Researcher: The target is the exclusion-determining protein from the Pseudomonas syringae group: MLNDTTDALRDPAYFSPGEGYEFFQQNAGKYLGIDTRNGTILYVHRIRKGQVDVVALTMDDWTNCEVEGTNIFRLYTKYSDVPRLEIKTPWAERWYDTIGAMKHKQYSTPRPFSMYVAEHIEKLERDNNIHIPKVS

The starting antibody Fv, numbered sequentially along each chain, is: VH: EVQLVESGGDLVKPGGSLKLSCAASRFTFSDYTMSWVRQTPDKRLEWVATIYPGRGKKYYPDSVKGRFTISRDNAKNTLYLQMSSLRSEDTAMYYCARDNIVTMDYWGQGTSVTVSS VL: DVVMTQTPLSLPVSLGDQASISCRSSQSLDADNDEQPLHWYLQKPGQSPKVLMYKATERASGVSDRFSGSGSGTDFTLKISRVEAEDLGVYFCSQDLNPKDTFGAGTKLELK

Folding the sequences together gives this model.
Amino acid sequence: MLNDTTDALRDPAYFSPGEGYEFFQQNAGKYLGIDTRNGTILYVHRIRKGQVDVVALTMDDWTNCEVEGTNIFRLYTKYSDVPRLEIKTPWAERWYDTIGAMKHKQYSTPRPFSMYVAEHIEKLERDNNIHIPKVS
Amino acid sequence: EVQLVESGGDLVKPGGSLKLSCAASRFTFSDYTMSWVRQTPDKRLEWVATIYPGRGKKYYPDSVKGRFTISRDNAKNTLYLQMSSLRSEDTAMYYCARDNIVTMDYWGQGTSVTVSS
Amino acid sequence: DVVMTQTPLSLPVSLGDQASISCRSSQSLDADNDEQPLHWYLQKPGQSPKVLMYKATERASGVSDRFSGSGSGTDFTLKISRVEAEDLGVYFCSQDLNPKDTFGAGTKLELK
């Protein structure tokens, strides 16, 4: 389910995270991945059976990050439906500094990343028998 | 392919200083955590220093803290290790490594440091 | 500091053998998720170390599926299902639970 969703969204021109730039928090049903070449971030959260949040971000879609303690990474989005994403990881500071270093750099994709993801959401819902709410 | 080339290794006396360099190419250096790891003559690996991208937070083991300083120049794609108060136990091959978020995915060929009287 | 203990220090094999290498940490590496901050490196003769496995179980790019990793907490294992000549060298485990990375002493995989 989580891997099926993330695999369906991979594409070299949009979202192809390098080795070590994906994190699965399986006990919480969460995924965070970052493509440092294309400047795209994908967050997936399996909330319950048949309900999966998919949040597509480029650098202009979020405002700031924070680390709580040693192991909680947060990213604050401009989407009112998902204003904050959070993962628990031993590498929280590494996520913070990596994403922060990208914030003001210029990136592009052939089409907007959110549009690419939205076009794939209908196929994901059919193929996996799940519901993926639109994020605004 | 990622390329990391260390330089500046030398023979130095105890108490001396030495600055190592690592020239990085074929990746966006400023986006990556960078590390130094040394291999002592008995072939053991010891982590020596890490510098994060962005804010540039730095970490060291107790064995070198206060004596070694890691730094980077993103405009020159170069990583540095300033070593001072050198001791015989600092004798090693010093590797520059690129970290992904998790661990060191590419290592250079190393530069040799010998500390002896 | 977290001490990493590898066994055996030397592992003589014949080509085609299965090999198993153990790594134990002096304290638990659990980080409240499925992923363990434990990694494996291979240093082939005359070369610098190269990452082999991430997070105990994930093979690095280009690593044969003959390699598998397992374990959690304090006990970790690397297995090679059929040893080939290119697998010979020294295997190191490492941990980075805190920003103080430490390595095992290495296991030399060598021909009998």

Modeller: All structures and shifts in binding here are computed predictions, unconfirmed by measurement.

Researcher: What does heavy Arg55Val/Ile101Asn do?

Modeller: It gives a large predicted loss, with no reliable binding pose. In the starting design, heavy Arg55 forms a salt bridge with target Asp97, and heavy Ile101 nestles among target Tyr21, Trp91, Trp95 and Thr98. Removing the charge or putting a polar amide among those rings could each be responsible.

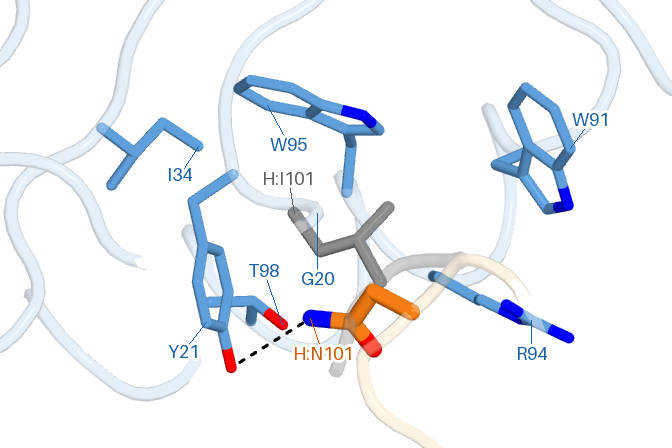
Heavy Ile101Asn is shown near target Tyr21, Trp91 and Trp95, with the old side chain gray, the new one orange and target residues blue. Here and below, any dashes link polar atoms that lie close in one sampled model; only those that persist from model to model count as bonds in the text.

Researcher: What about light Asp34Ile/Glu35Pro/Ser61Asn?

Modeller: That is a predicted loss. Light Ile34 trades target Gln26 for Phe23, Lys88, Thr89 and Pro90, and light Asn61 adds contact with target Glu19. But light Pro35 gives up target Trp91, and neighbouring light Ala31 and Asp32 lose contacts too, suggesting that CDR-L1 settles less favorably.

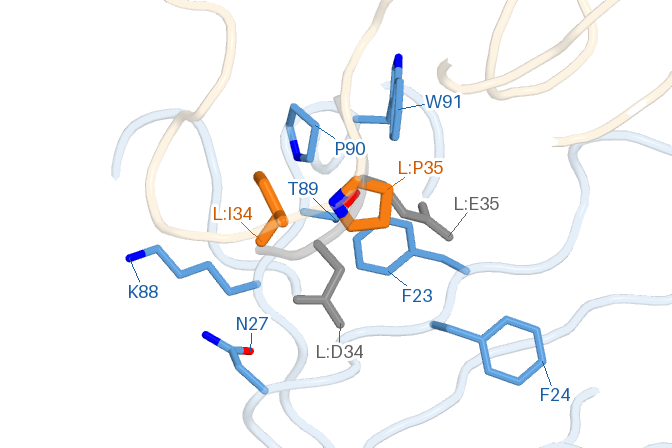
Light Glu35Pro/Asp34Ile appears with target Phe23, Lys88, Pro90 and Trp91.

Researcher: And light Glu35Trp/Pro37Asp?

Modeller: The predicted loss is large, and the complex cannot be placed with confidence. In the incumbent, still the starting design, light Glu35 rests against target Phe23 and Trp91, while light Pro37 grazes that tryptophan. Added bulk or a new charge beside these rings may fit poorly.

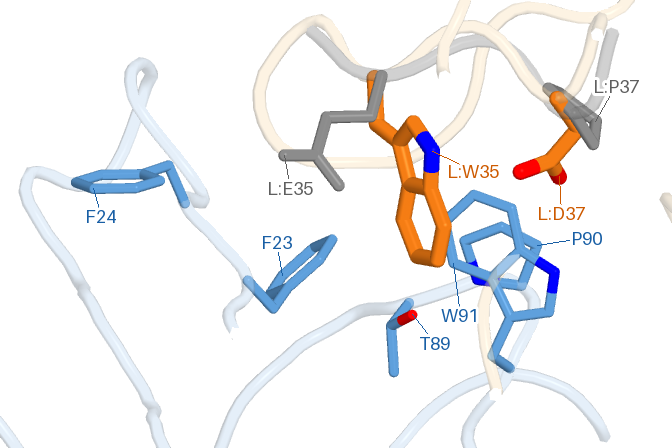
Light Glu35Trp/Pro37Asp is laid onto the earlier pose beside target Phe23 and Trp91.

Researcher: How does heavy Asn100Trp/Thr103Trp fare?

Modeller: It brings a large predicted loss. Heavy Asn100 in CDR-H3 hydrogen-bonds to the target Glu19 backbone and lies against Gly20 and Tyr21, while heavy Thr103 just reaches target Arg94. The tryptophans may be too big here, though there is no dependable pose to confirm it.

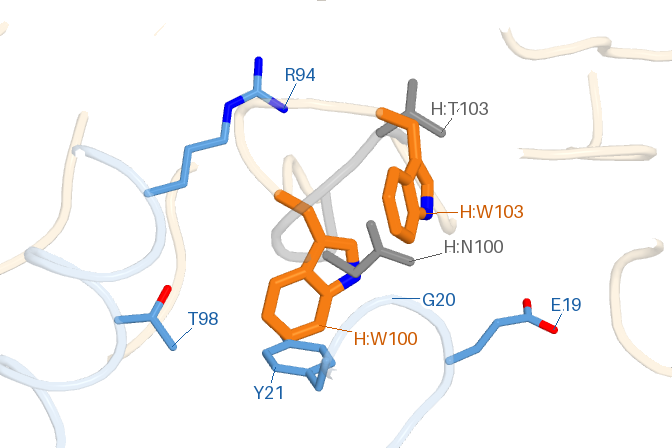
Heavy Asn100Trp/Thr103Trp is overlaid on the earlier pose near target Glu19, Tyr21 and Arg94.

Researcher: What happens with heavy Ser30His and light Asn33Asp/Tyr54Ile?

Modeller: A large predicted loss follows, and the new contacts are uncertain. Originally heavy Ser30 hydrogen-bonds to target Lys105, light Asn33 touches target Phe23, and light framework Tyr54 hydrogen-bonds to target Glu19. Isoleucine cannot supply that hydroxyl, but the blame cannot be assigned to one change.

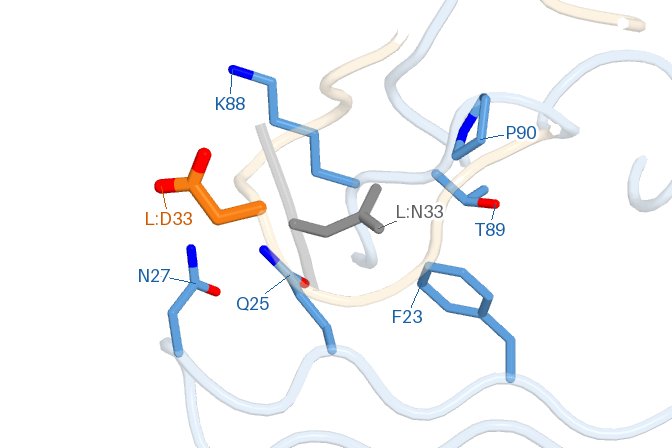
Light Asn33Asp is drawn with target Phe23, Gln25 and Lys88.

Researcher: And light Ala31Trp/Asn33Lys/Tyr54His?

Modeller: Predicted binding is about level, so the incumbent stays. Light Trp31 extends beyond target Pro90 to Asn71, Lys88 and Thr89. However, light Lys33 leaves target Phe23, light His54 touches target Glu19 without hydrogen bonding, and light Asp32 loses its salt bridge to target Lys88. These effects may cancel.

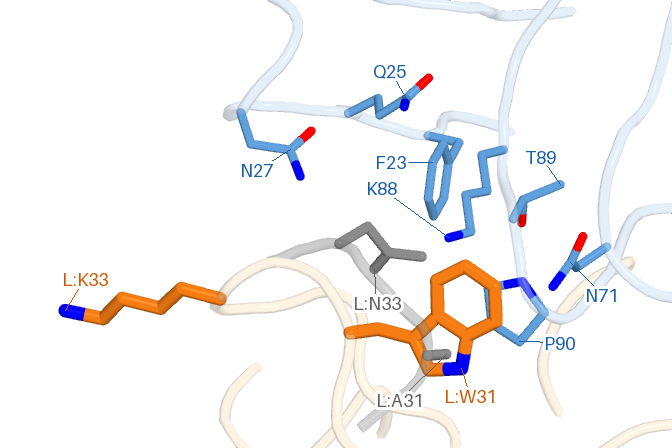
Light Ala31Trp/Asn33Lys appears beside target Phe23, Asn71, Lys88 and Pro90.

Researcher: What comes of light Asp32Glu/Pro37Asp?

Modeller: This design shows a large predicted loss and no credible pose. Glutamate keeps the charge that light Asp32 pairs with target Lys88, though its length could upset the geometry. Light Pro37Asp, beside target Trp91, has now featured in two large losses, which casts suspicion on it without isolating it.

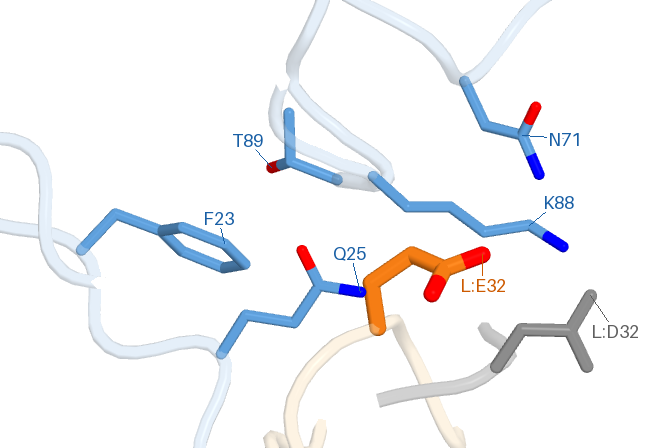
Light Asp32Glu is placed on the earlier pose near target Gln25, Asn71 and Lys88.

Researcher: How about light Pro37Trp/Tyr54Leu?

Modeller: Again there is a large predicted loss, with the binding arrangement unresolved. Tryptophan may crowd the spot where light Pro37 brushes target Trp91, and leucine removes the ring and hydroxyl that light Tyr54 presents to target Glu19.

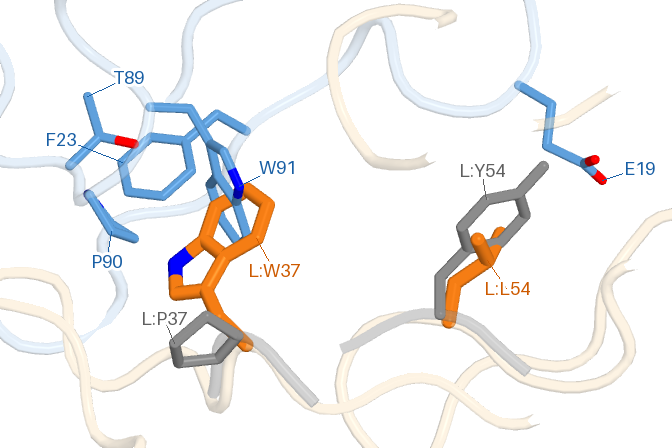
Light Pro37Trp/Tyr54Leu is superimposed on the earlier pose with target Glu19, Pro90 and Trp91.

Researcher: What does light Glu35Met/Lys55Met/Leu97Ile give?

Modeller: A predicted loss, which the contacts do not explain. Like the residues they replace, light Met35 meets target Phe23 and Trp91, light Met55 meets target Trp91, and light Ile97 skims target Pro90.

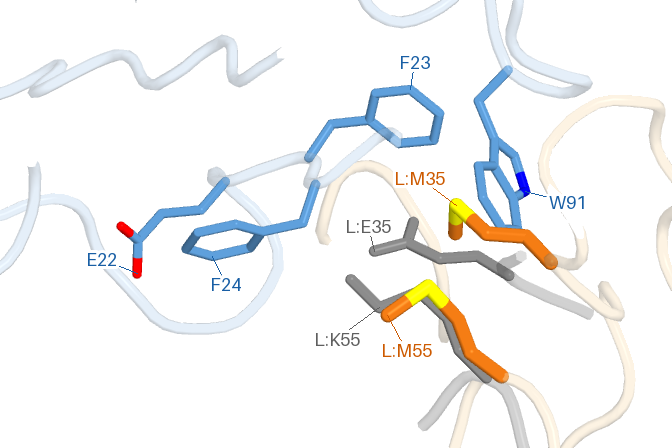
Light Glu35Met/Lys55Met is shown with target Glu22, Phe23, Phe24 and Trp91.

Researcher: And heavy Gly54His/Asn100Thr/Thr103His?

Modeller: A large predicted gain makes this the incumbent. Where glycine hardly reached the target helix, heavy His54 lies against Asp97, Gly100 and Ala101 and hydrogen-bonds to the target Gly100 backbone. Heavy Thr100 keeps target Gly20 and Tyr21, drops the bond to Glu19, and bonds to target Arg94 through its own backbone. Heavy His103 now touches target Glu19.

Elsewhere, heavy Arg55 gains a salt bridge to target Glu93, while heavy Tyr59 and light Asp32 and Tyr54 lose hydrogen bonds. The new residues plausibly fill space without the bulk of the tryptophan pair, but they share the credit.

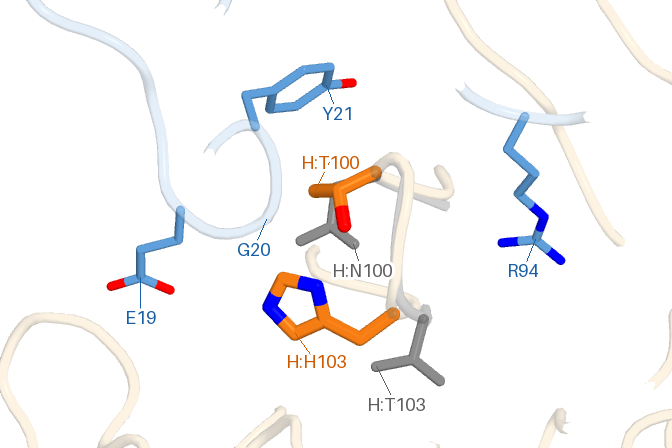
Heavy Asn100Thr/Thr103His appears with target Glu19, Gly20, Tyr21 and Arg94.

Researcher: On that background, what does light Ala31Lys/Asn33Tyr/Pro37Ala do?

Modeller: The prediction is essentially unchanged, and these changes are not kept. Light Lys31 loses target Pro90, while light Tyr33 turns a glancing contact into packing along target Lys88 to Pro90 and hydrogen-bonds to Asn71. Light Ala37 meets target Trp91 as proline does in the incumbent, suggesting that a small nonpolar residue suffices.

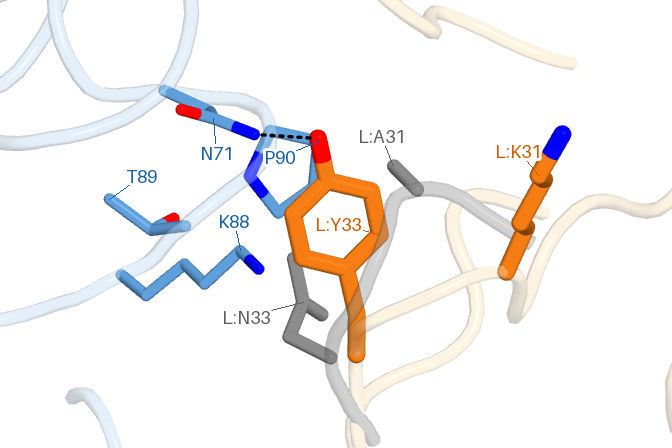
Light Asn33Tyr/Ala31Lys is drawn near target Asn71, Lys88, Thr89 and Pro90.

Researcher: What about light Asn33Leu/Asp96Asn?

Modeller: It yields a predicted gain and becomes the incumbent. Light Leu33 leans on target Lys88, which asparagine only grazed, and light Asn96 keeps the hydrogen bond to target Trp91 with less packing. Heavy Asp99 also meets target Arg94, and heavy Tyr59 replaces heavy Arg55 in bonding to target Glu93. Leucine may suit the lysine's hydrocarbon stem, or a neutral amide may be easier to bury than aspartate.

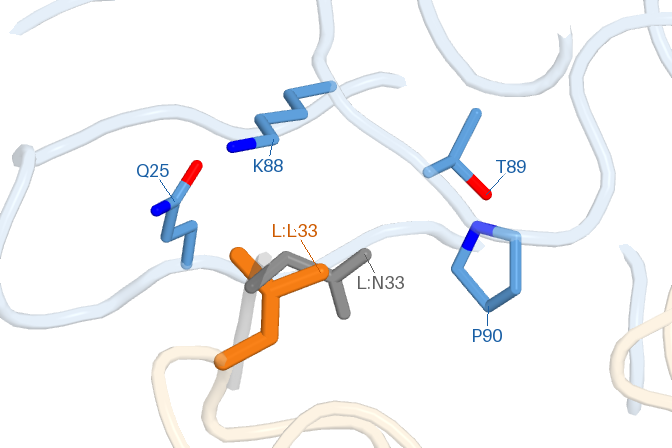
Light Asn33Leu is shown beside target Gln25, Lys88, Thr89 and Pro90.

Researcher: How does heavy Val102Trp with light Pro37Tyr compare?

Modeller: It registers a large predicted loss. Heavy Trp102 keeps target Gly20 and bonds to the Glu22 backbone, but loses valine's contact with target Trp91. Light Tyr37 retains target Pro90 and Trp91, yet heavy Ile101 and light Glu35 both come away from that tryptophan. The larger rings probably disrupt the packing around it.

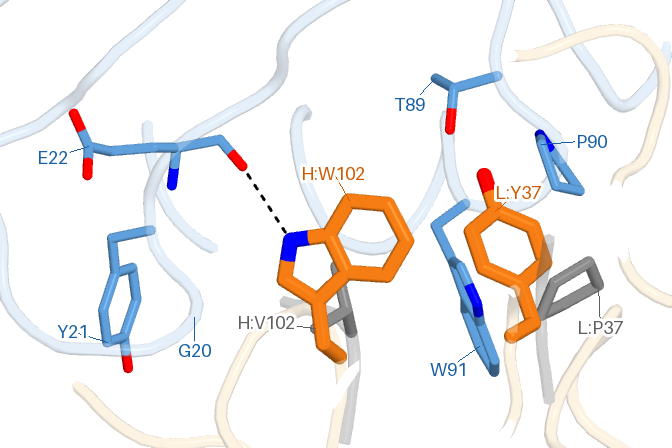
Heavy Val102Trp and light Pro37Tyr appear with target Gly20, Glu22, Pro90 and Trp91.

Researcher: And light Glu35Asp/Ser61Gln?

Modeller: Predicted binding holds roughly steady, leaving the incumbent in place. The shorter light Asp35 loses target Phe23 and Phe24 but keeps its charge and its contact with Trp91. Light Gln61 bonds to target Glu19 through its backbone, as serine does, so that side chain may matter little.

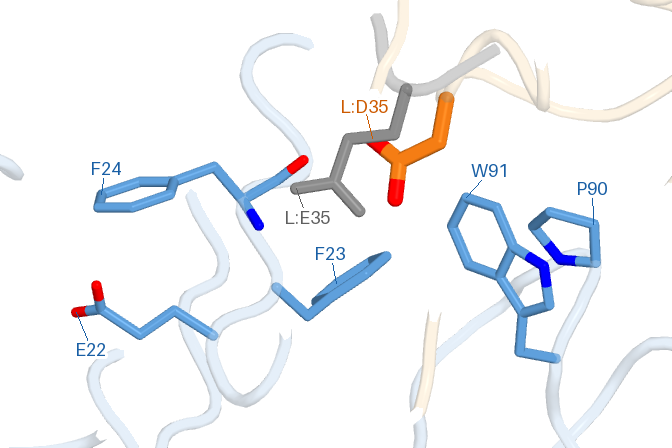
Light Glu35Asp is drawn with target Phe23, Phe24 and Trp91.

Researcher: What happens with heavy Thr33Phe and light Pro99Asn?

Modeller: The result is a predicted gain, and both changes are kept. Heavy Phe33 lies against target Arg94, which threonine scarcely reached. Light Asn99 hydrogen-bonds to target Glu93, where proline had no stable contact, and heavy Tyr52 now bonds there too. An aromatic face beside arginine and donors for glutamate plausibly outweigh the contacts shed at target Lys105 and Asp97.

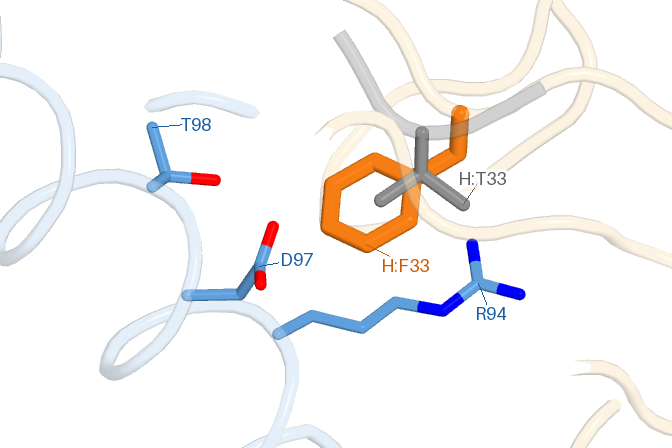
Heavy Thr33Phe is shown near target Arg94, Asp97 and Thr98.

Researcher: Which design is best overall?

Modeller: The one carrying heavy Thr33Phe/Gly54His/Asn100Thr/Thr103His and light Asn33Leu/Asp96Asn/Pro99Asn, a large predicted gain over the start with a confidently modelled interface: VH: EVQLVESGGDLVKPGGSLKLSCAASRFTFSDYFMSWVRQTPDKRLEWVATIYPHRGKKYYPDSVKGRFTISRDNAKNTLYLQMSSLRSEDTAMYYCARDTIVHMDYWGQGTSVTVSS VL: DVVMTQTPLSLPVSLGDQASISCRSSQSLDADLDEQPLHWYLQKPGQSPKVLMYKATERASGVSDRFSGSGSGTDFTLKISRVEAEDLGVYFCSQNLNNKDTFGAGTKLELK

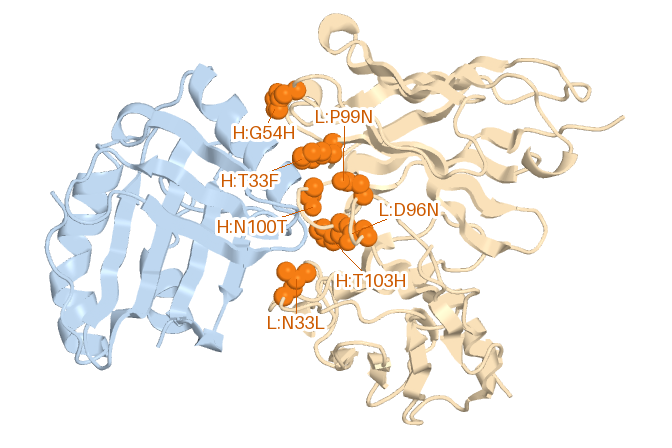
The whole final complex shows the target in pale blue, the binder in pale orange and side chains that differ from the start as orange spheres.

Researcher: What does this target want from a binder?

Modeller: The predictions favor a snug fit around target Trp91: aliphatic residues at heavy 101 and 102, a small nonpolar one at light 37, an acidic one at light 35 and a neutral hydrogen-bonding partner at light 96. Along the target helix, they favor heavy Lys57 and donors such as light Asn99 for Glu93, heavy Phe33 and Asp99 for Arg94, and heavy His54 and Arg55 for Asp97. Heavy Thr100 and His103 cover the target loop from Glu19 to Tyr21, and light Leu33 covers target Lys88 to Pro90.

They disfavor aspartate or large rings at light 37, aliphatic replacements at light 54, asparagine at heavy 101, and tryptophan at heavy 100, 102 or 103. Because the changes all come in groups, each preference remains an inference.